Biochemist: The target is a twin-arginine translocation signal domain-containing protein from Halobellus.

Target sequence: MSRNHTPTRSELTRRRLLGAAAAGVSVGVAGCGAALDDAETTATVELSGIPNGLQRYRCTLSQDGEEPITAVDPVLVDGNEFQVVNGGVDSASVVVRAADLSGSVGAAEEPQVVFTVTFGGAVAPADVDLSVGVADDDGGASIPRDRWSVDVSEG

Starting minibinder: QNRRRYRFFYRAFRRAKRRGSLSEAREVLREFSRFLESGRQSEDADNLFDAMLRDFFELRRRLRRRRQ

Predicted starting complex, target first:
């Protein structure tokens, strides 16, 4: 009885991505440890402060390698006001857009996590690039690029 | 067909602006955003949505100044 034991290339890719994302998210069991999942990398996009609040942003987060994104999560602006415009899950890059339509984002001098991107494997910090397109404070003025940073934590 | 849907959202947004209603404008933007997420986005749709966002925040600024 000869069966095809080797999945197709697309099946292998789907299984690895789904397994890493599902195991890392749904299992979440300390007893199992990270050895049960492929290493994940989280890129955390931050603003050093929003002294004049925030209205909207549009960002591109990319990496030089082939590790697929498994999650993109809003933090600063509510998720129902956050949009993946291009790329995202299963891609190596994402374009996101958010707008504080409810007016819930206030001024803050402290650092703020804006959004996070999780990759299904190891990604070196030096390979991650953040490009900030539109980024406006509550008065409609541009937030300087030097307030934006990315912190990359490997698994 | 997506073009007709974009025009629908734009017209609804213009009506909310004429009424000076942030809550109606916000809801139109949220509905349009959900529609854009349900299918492949075009550059034209993204440009329209961005223009509507700009107008929304201008309306909000105008209404805040009126309170002074």
């Amino acid at each position: 009885m000869s069966r095809n034991h080797t999945p197709t290339r697309s099946e292998l890719t789907r299984r690895r991505l789904l397994g890493a994302a599902a195991a890392g998210v749904s299992v979440g069991v300390a007893g199992c440890g990270a050895a049960l999942d492929d290493a994940e990398t989280t890129a955390t996009v931050e603003l050093s402060g929003i002294p004049n609040g925030l209205q909207r942003y549009r960002c591109t987060l990319s990496q030089d390698g082939e590790e697929p994104i498994t999650a993109v999560d809003p933090v600063l602006v509510d998720g129902n006001e956050f949009q993946v415009v291009n790329g995202g899950v299963d891609s190596a890059s994402v374009v996101v857009r958010a707008a504080d339509l409810s007016g819930s984002v206030g001024a803050a001098e402290e650092p703020q996590v804006v959004f996070t991107v999780t990759f299904g494997g190891a990604v070196a910090p030096a390979d991650v690039d953040l490009s900030v397109g539109v980024a406006d404070d509550d008065g409609g003025a541009s937030i300087p690029r030097d307030r934006w940073s990315v912190d990359v934590s490997e698994g | 067909q997506n073009r007709r849907r974009y025009r629908f959202f734009y017209r609804a947004f213009r009506r909310a602006k004429r009424r000076g209603s942030l809550s109606e404008a916000r809801e139109v933007l949220r509905e349009f955003s959900r529609f854009l997420e349900s299918g492949r986005q075009s550059e034209d749709a993204d440009n329209l949505f961005d223009a509507m966002l700009r107008d929304f925040f201008e309306l909000r600024r105008r209404l805040r100044r009126r309170r002074q």

Every structure and binding outcome here is a computer prediction, not a measurement.

Would you expect the first swap, F57->I, to help this binder engage the target?

Structural biologist: No, it should greatly hinder engagement. F57, on the binder's third helix, lies against target Q55, R56, A99 and D100. Isoleucine reaches only Q55, and binder R60 and R64 lose their salt bridges to target D138. The flat ring probably covers this patch in a way a short, branched side chain cannot.

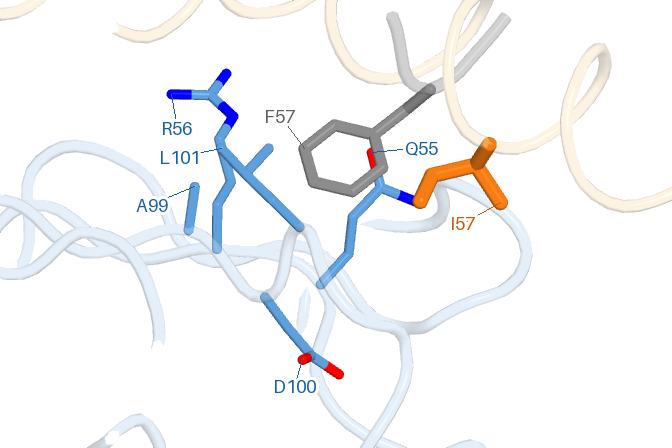
F57->I, with the old side chain in gray, the new one in orange, and target Q55, R56, A99, D100 and L101 in blue. Throughout, dashed lines are the polar contacts of just the one model drawn; only those that persist from model to model count as bonds in the text.

Biochemist: Does Q41->V with D50->E represent an improvement in binding?

Structural biologist: Yes, a predicted improvement, and it becomes the incumbent. On helix 3, D50 pairs with target R97, while the longer glutamate also reaches target R56 and R58. Binder L53 gains packing on that same R97. In the binder's loop, Q41 only grazes the target, and valine makes no lasting contact. Better charge pairing is the likely explanation, though the swaps are not separated.

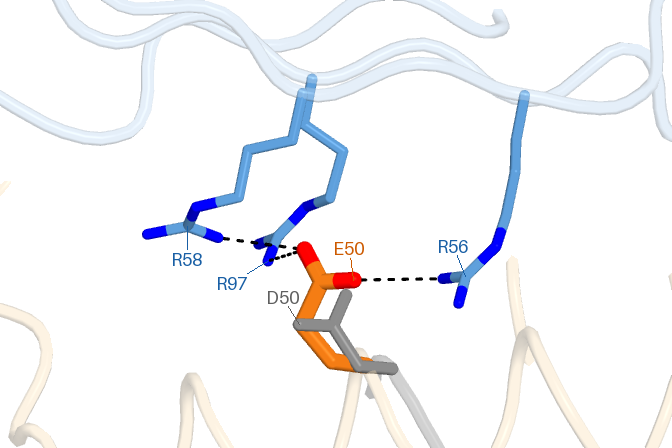
D50->E beside target R56, R58 and R97.

Biochemist: Would ordering F49->W give me a better binder than I have now?

Structural biologist: No, a worse binder is predicted. Either ring at this helix 3 position rests on target R97, but with tryptophan, binder E50 loses its salt bridges to target R58 and R97. The bulkier ring may disturb the neighbouring charge pairs.

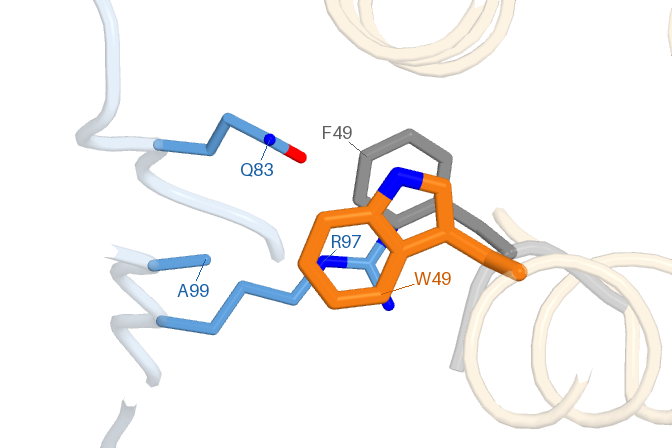
F49->W beside target Q83, R97 and A99.

Biochemist: Would you expect F57->W to help engagement?

Structural biologist: No, it should hinder it badly. Tryptophan keeps target Q55 and touches L101, but gives up R56, A99 and D100. Binder L53 also comes away from the target's arginines. Since isoleucine fares badly too, this site seems to need phenylalanine's particular shape.

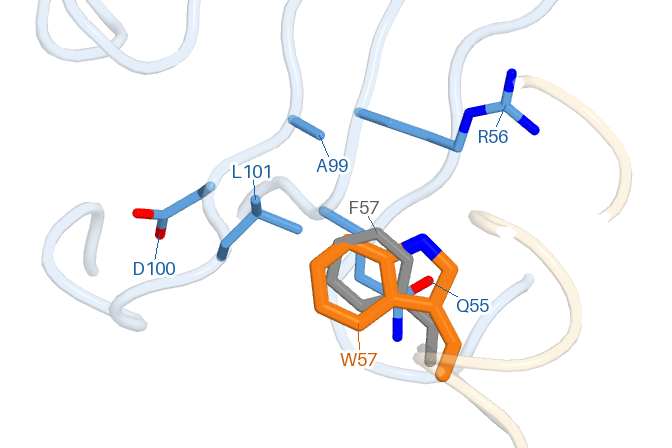
F57->W among target Q55, R56, A99, D100 and L101.

Biochemist: Does the variant with R30->Y and F56->L improve binding?

Structural biologist: No, it is a predicted regression. On helix 2, R30 forms a salt bridge with target E81; tyrosine substitutes a hydrogen bond and packs against target N80, E81 and L101. On helix 3, leucine keeps F56's contact with target L101, but binder R64 loses target D138. Lost charge pairing or the smaller hydrophobic side chain could be responsible.

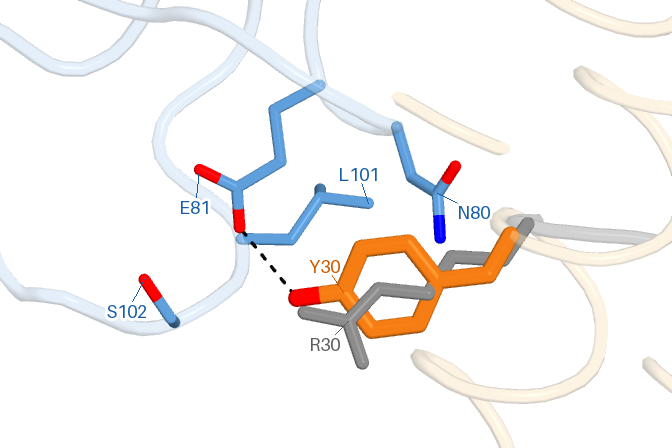
R30->Y near target N80, E81, L101 and S102.

Biochemist: Would ordering L53->Y give me a better binder?

Structural biologist: Yes, a better one is predicted, so Y53 joins V41 and E50 in the incumbent. This helix 3 tyrosine keeps leucine's contacts with target R56, R97 and A99 and extends to L101. An aromatic ring can lie against both arginines and aliphatic side chains, which probably suits this mixed surface. Elsewhere, binder S33 settles against target Q83, and binder G39 gains backbone hydrogen bonds to target V84 and G87.

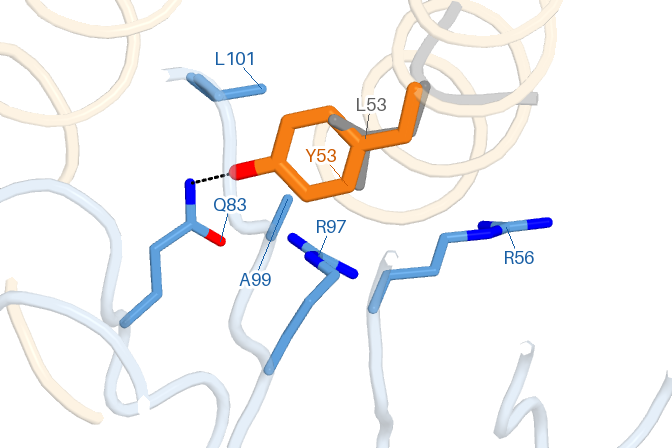
L53->Y among target R56, Q83, R97, A99 and L101.

Biochemist: Should D46->T help the binder engage?

Structural biologist: No, it should hinder engagement severely. D46, on helix 3, forms salt bridges with target R58 and R97, whereas neutral threonine holds no stable contact. The binder's loop also loses its backbone bonds to target V84, V85 and G87. These arginines appear to need a negative partner here.

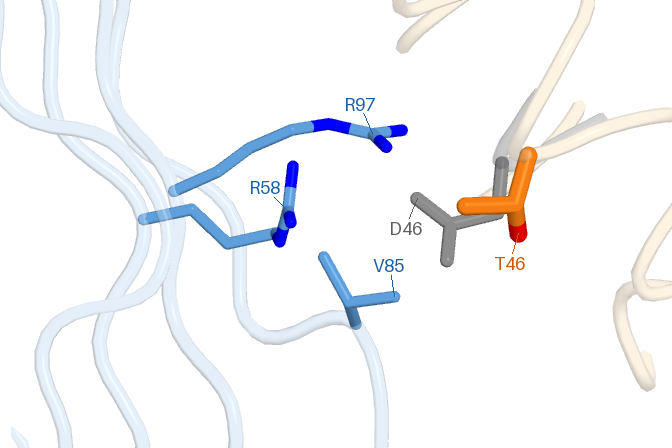
D46->T near target R58, V85 and R97.

Biochemist: Is R26->Y with G39->A an improvement?

Structural biologist: No, a large regression is predicted. On helix 2, tyrosine leans on target L101 as R26 does. In the loop, alanine loses glycine's backbone bonds to target V84 and G87, and binder V41 loses its bond to target V85. Glycine may allow a backbone shape that alanine resists, but this step doesn't isolate it.

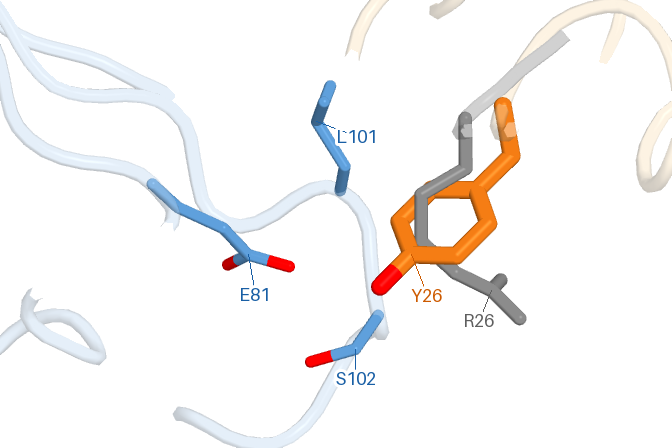
R26->Y beside target E81, L101 and S102.

Biochemist: Would ordering R34->A get me a better binder?

Structural biologist: No, an equivalent one is predicted, and the incumbent stays. R34, on helix 2, has no persistent target contact, and alanine merely brushes target N80, so there seems little to lose. Binder R30 and S33 pick up contacts with that N80, without evident benefit.

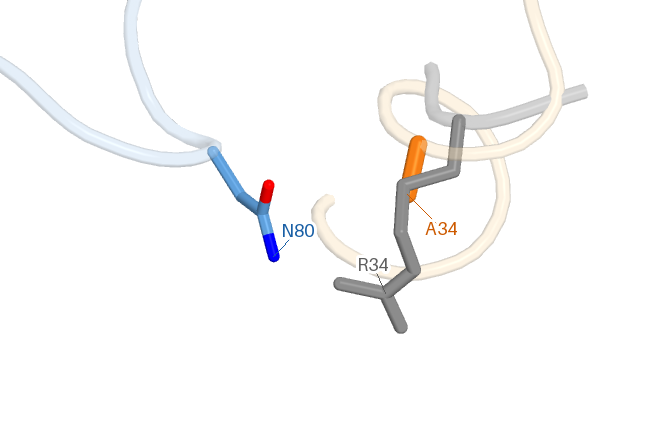
R34->A near target N80.

Biochemist: Would you expect R60->G with R61->T to help?

Structural biologist: No, engagement should suffer greatly. On helix 3, R60 hydrogen-bonds to the backbone of target D100 and pairs with D138, while binder R61 only skims target G139 and G140. Neither replacement holds on to the target, and the binder's loop loses backbone bonds too. Losing R60's contacts is the likelier cause, and glycine may also loosen the helix.

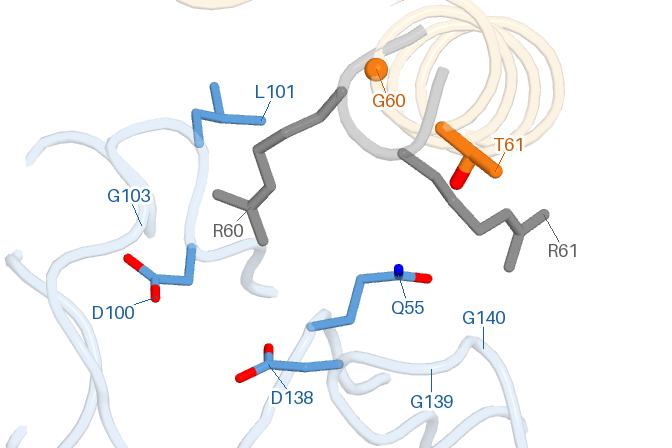
R60->G and R61->T near target D100, D138, G139 and G140.

Biochemist: Does G39->Q with V41->A improve binding?

Structural biologist: No, the prediction is a large regression. Glutamine loses the binder loop's backbone bonds to target V84 and G87. Binder V41 both packs against target V85 and bonds to its backbone, whereas alanine hardly reaches it. Together the swaps seem to unfasten the loop from this target strand.

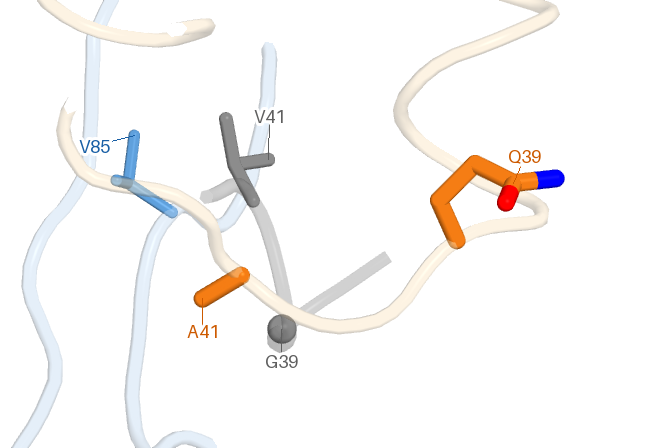
G39->Q and V41->A near target V85, with the old binder laid onto the new pose.

Biochemist: Would I get a better binder by ordering S33->I with G39->F?

Structural biologist: No, expect a worse one. On helix 2, isoleucine still touches target Q83 but cannot make serine's side-chain hydrogen bond. Phenylalanine finds no steady partner, binder positions 39 and 41 lose their backbone bonds, and binder E50 parts from target R58 and R97. Again, the loop is a plausible cause.

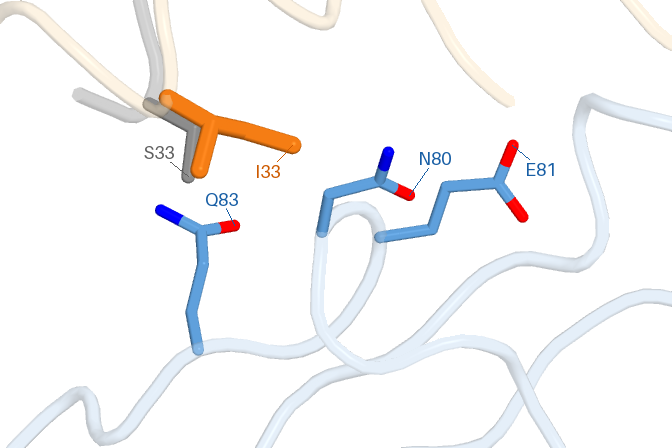
S33->I beside target N80, E81 and Q83.

Biochemist: Would you expect F57->T with R61->F to aid engagement?

Structural biologist: No, it should hinder it drastically. The binder can't be placed on the target with any confidence, so there are no new contacts to interpret. Removing F57's broad packing would fit the earlier swaps there, though R61->F may contribute.

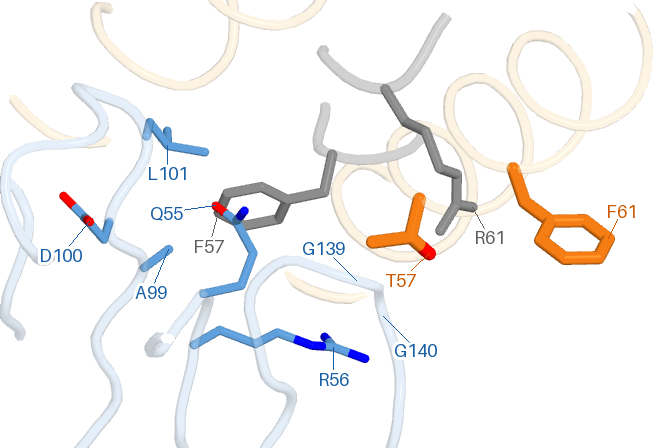
F57->T and R61->F with target Q55, R56, A99, D100, L101, G139 and G140.

Biochemist: Does E37->D with F49->I represent an improvement?

Structural biologist: No, a modelled regression. In the binder's loop, aspartate gains a hydrogen bond to target Q83 where E37 has no steady contact. But isoleucine only grazes target R97, while F49 covers both Q83 and R97. Binder S33 loses its side-chain contacts with Q83, and binder G39 its bond to target V84. Either swap could be responsible.

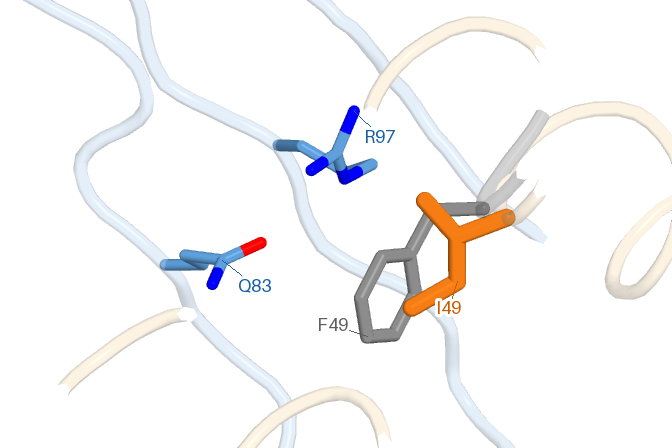
F49->I beside target Q83 and R97.

Biochemist: Would ordering G39->D with V41->A give me a better binder?

Structural biologist: No, a far worse one is predicted. Neither new loop residue keeps its hold on target V84, V85 or G87, and binder S33 and F49 stop packing against target Q83. This resembles the glutamine version, but both carry V41->A, so position 39's share is uncertain.

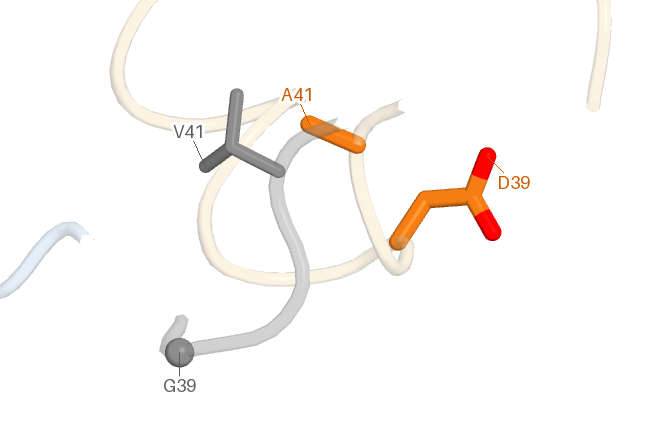
G39->D and V41->A, with the old binder laid onto the new pose and no target residue close enough to draw.

Biochemist: Should R26->M with F49->P help engagement?

Structural biologist: No, it should hinder it greatly. Methionine preserves the contact with target L101, and proline keeps target R97 but drops Q83. Binder G39 and V41 lose their backbone bonds to the target. Proline may distort helix 3 and displace the preceding loop, although methionine's effect is not separated.

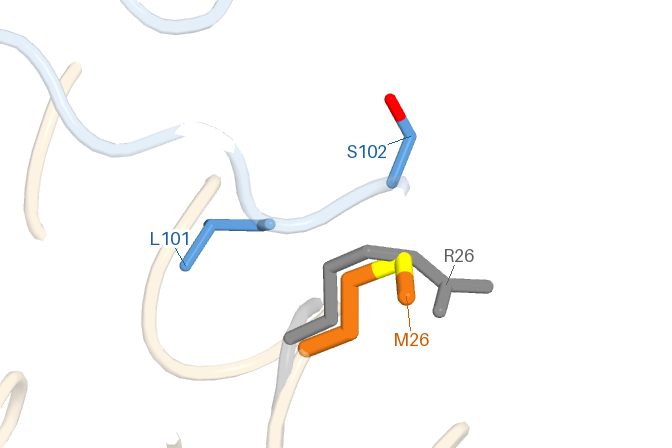
R26->M near target L101 and S102, with the old binder laid onto the new pose.

Biochemist: Does F49->V improve binding?

Structural biologist: No, predicted binding is neither better nor worse, so the incumbent keeps F49. Valine still meets target R97, while target Q83 loses contacts with this position and with binder S33. Apparently neither the ring nor those Q83 contacts are essential, so ring loss alone is unlikely to explain the isoleucine and proline steps.

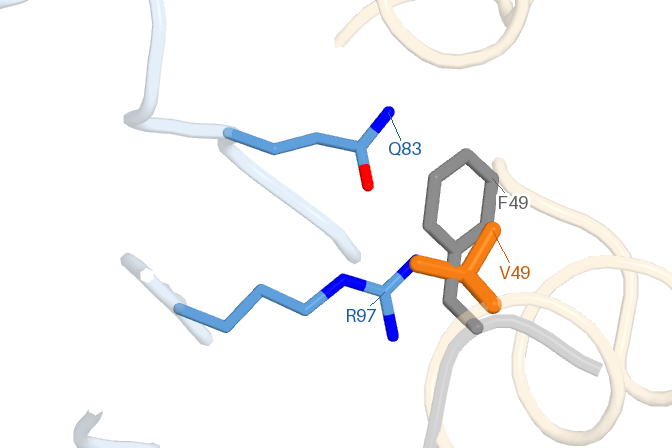
F49->V beside target Q83 and R97.

Biochemist: Would ordering R54->N give me a better binder?

Structural biologist: No, a much worse one is predicted. R54, on helix 3, scarcely touches target R56, and asparagine actually gains a hydrogen bond to it, so the local contacts don't explain the result. Farther off, binder G39 loses its bonds to target V84 and G87, which may reflect a shifted pose.

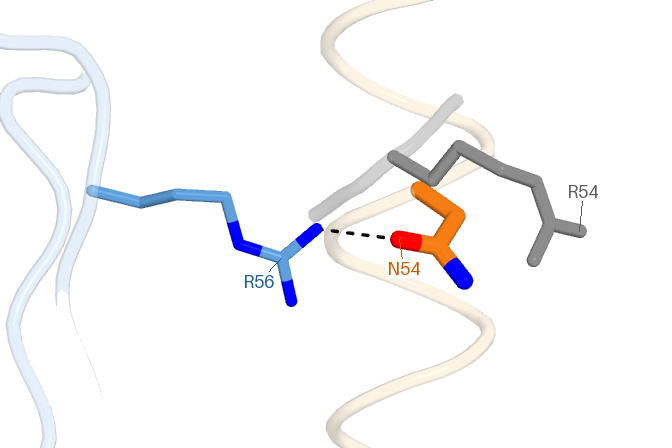
R54->N beside target R56.

Biochemist: Would you expect G39->N with F49->V to help the binder engage?

Structural biologist: No, it should hinder engagement severely. Valine at 49 retains target R97, but asparagine loses glycine's backbone bonds, and binder V41 lets go of target V85. Because F49->V alone is neutral, this step points to G39->N, and supports the idea that the loop needs glycine's flexibility or small size.

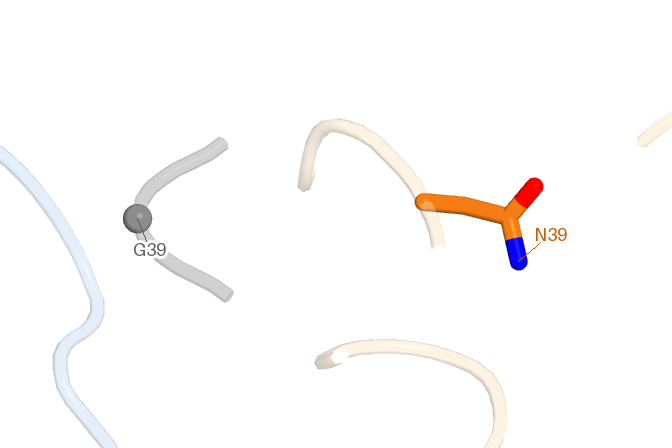
G39->N, with the old binder laid onto the new pose and no target residue close enough to draw.

Biochemist: Which design comes out best overall?

Structural biologist: The incumbent carrying Q41->V, D50->E and L53->Y. It has a confidently modelled interface and is predicted to bind far better than the starting design.

Its sequence is: QNRRRYRFFYRAFRRAKRRGSLSEAREVLREFSRFLESGRVSEDADNLFEAMYRDFFELRRRLRRRRQ

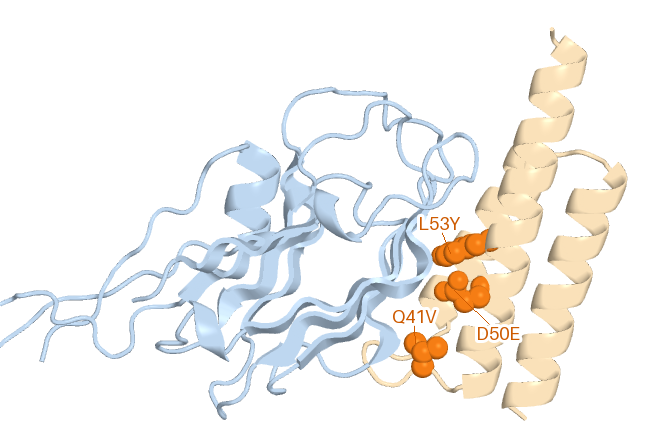
The whole final complex, with the target in pale blue, the binder in pale orange and the side chains that differ from the start as orange spheres.

Biochemist: So what does this target want from a binder?

Structural biologist: The predictions favor an aromatic centre on helix 3, with tyrosine at 53 and phenylalanine at 57 covering the target around R56, A99 and L101. Binder L29 and F56 add packing on that leucine. Complementary charges surround this centre: binder D46 and E50 face the target's cluster of R56, R58 and R97, binder R60 and R64 face target D138, and binder R30 faces target E81. The predictions also favor a binder loop, with glycine at 39 and probably valine at 41, whose backbone pairs with target V84, V85 and G87.

On the binder, position 34 tolerates alanine, and 49 accepts phenylalanine or valine but fares worse with tryptophan. The predictions argue against resizing F57, neutralizing D46, replacing G39, or putting proline or glycine into helix 3, though that last warning rests on paired swaps. They also favor keeping R54, a reminder that a residue with little direct contact can still matter.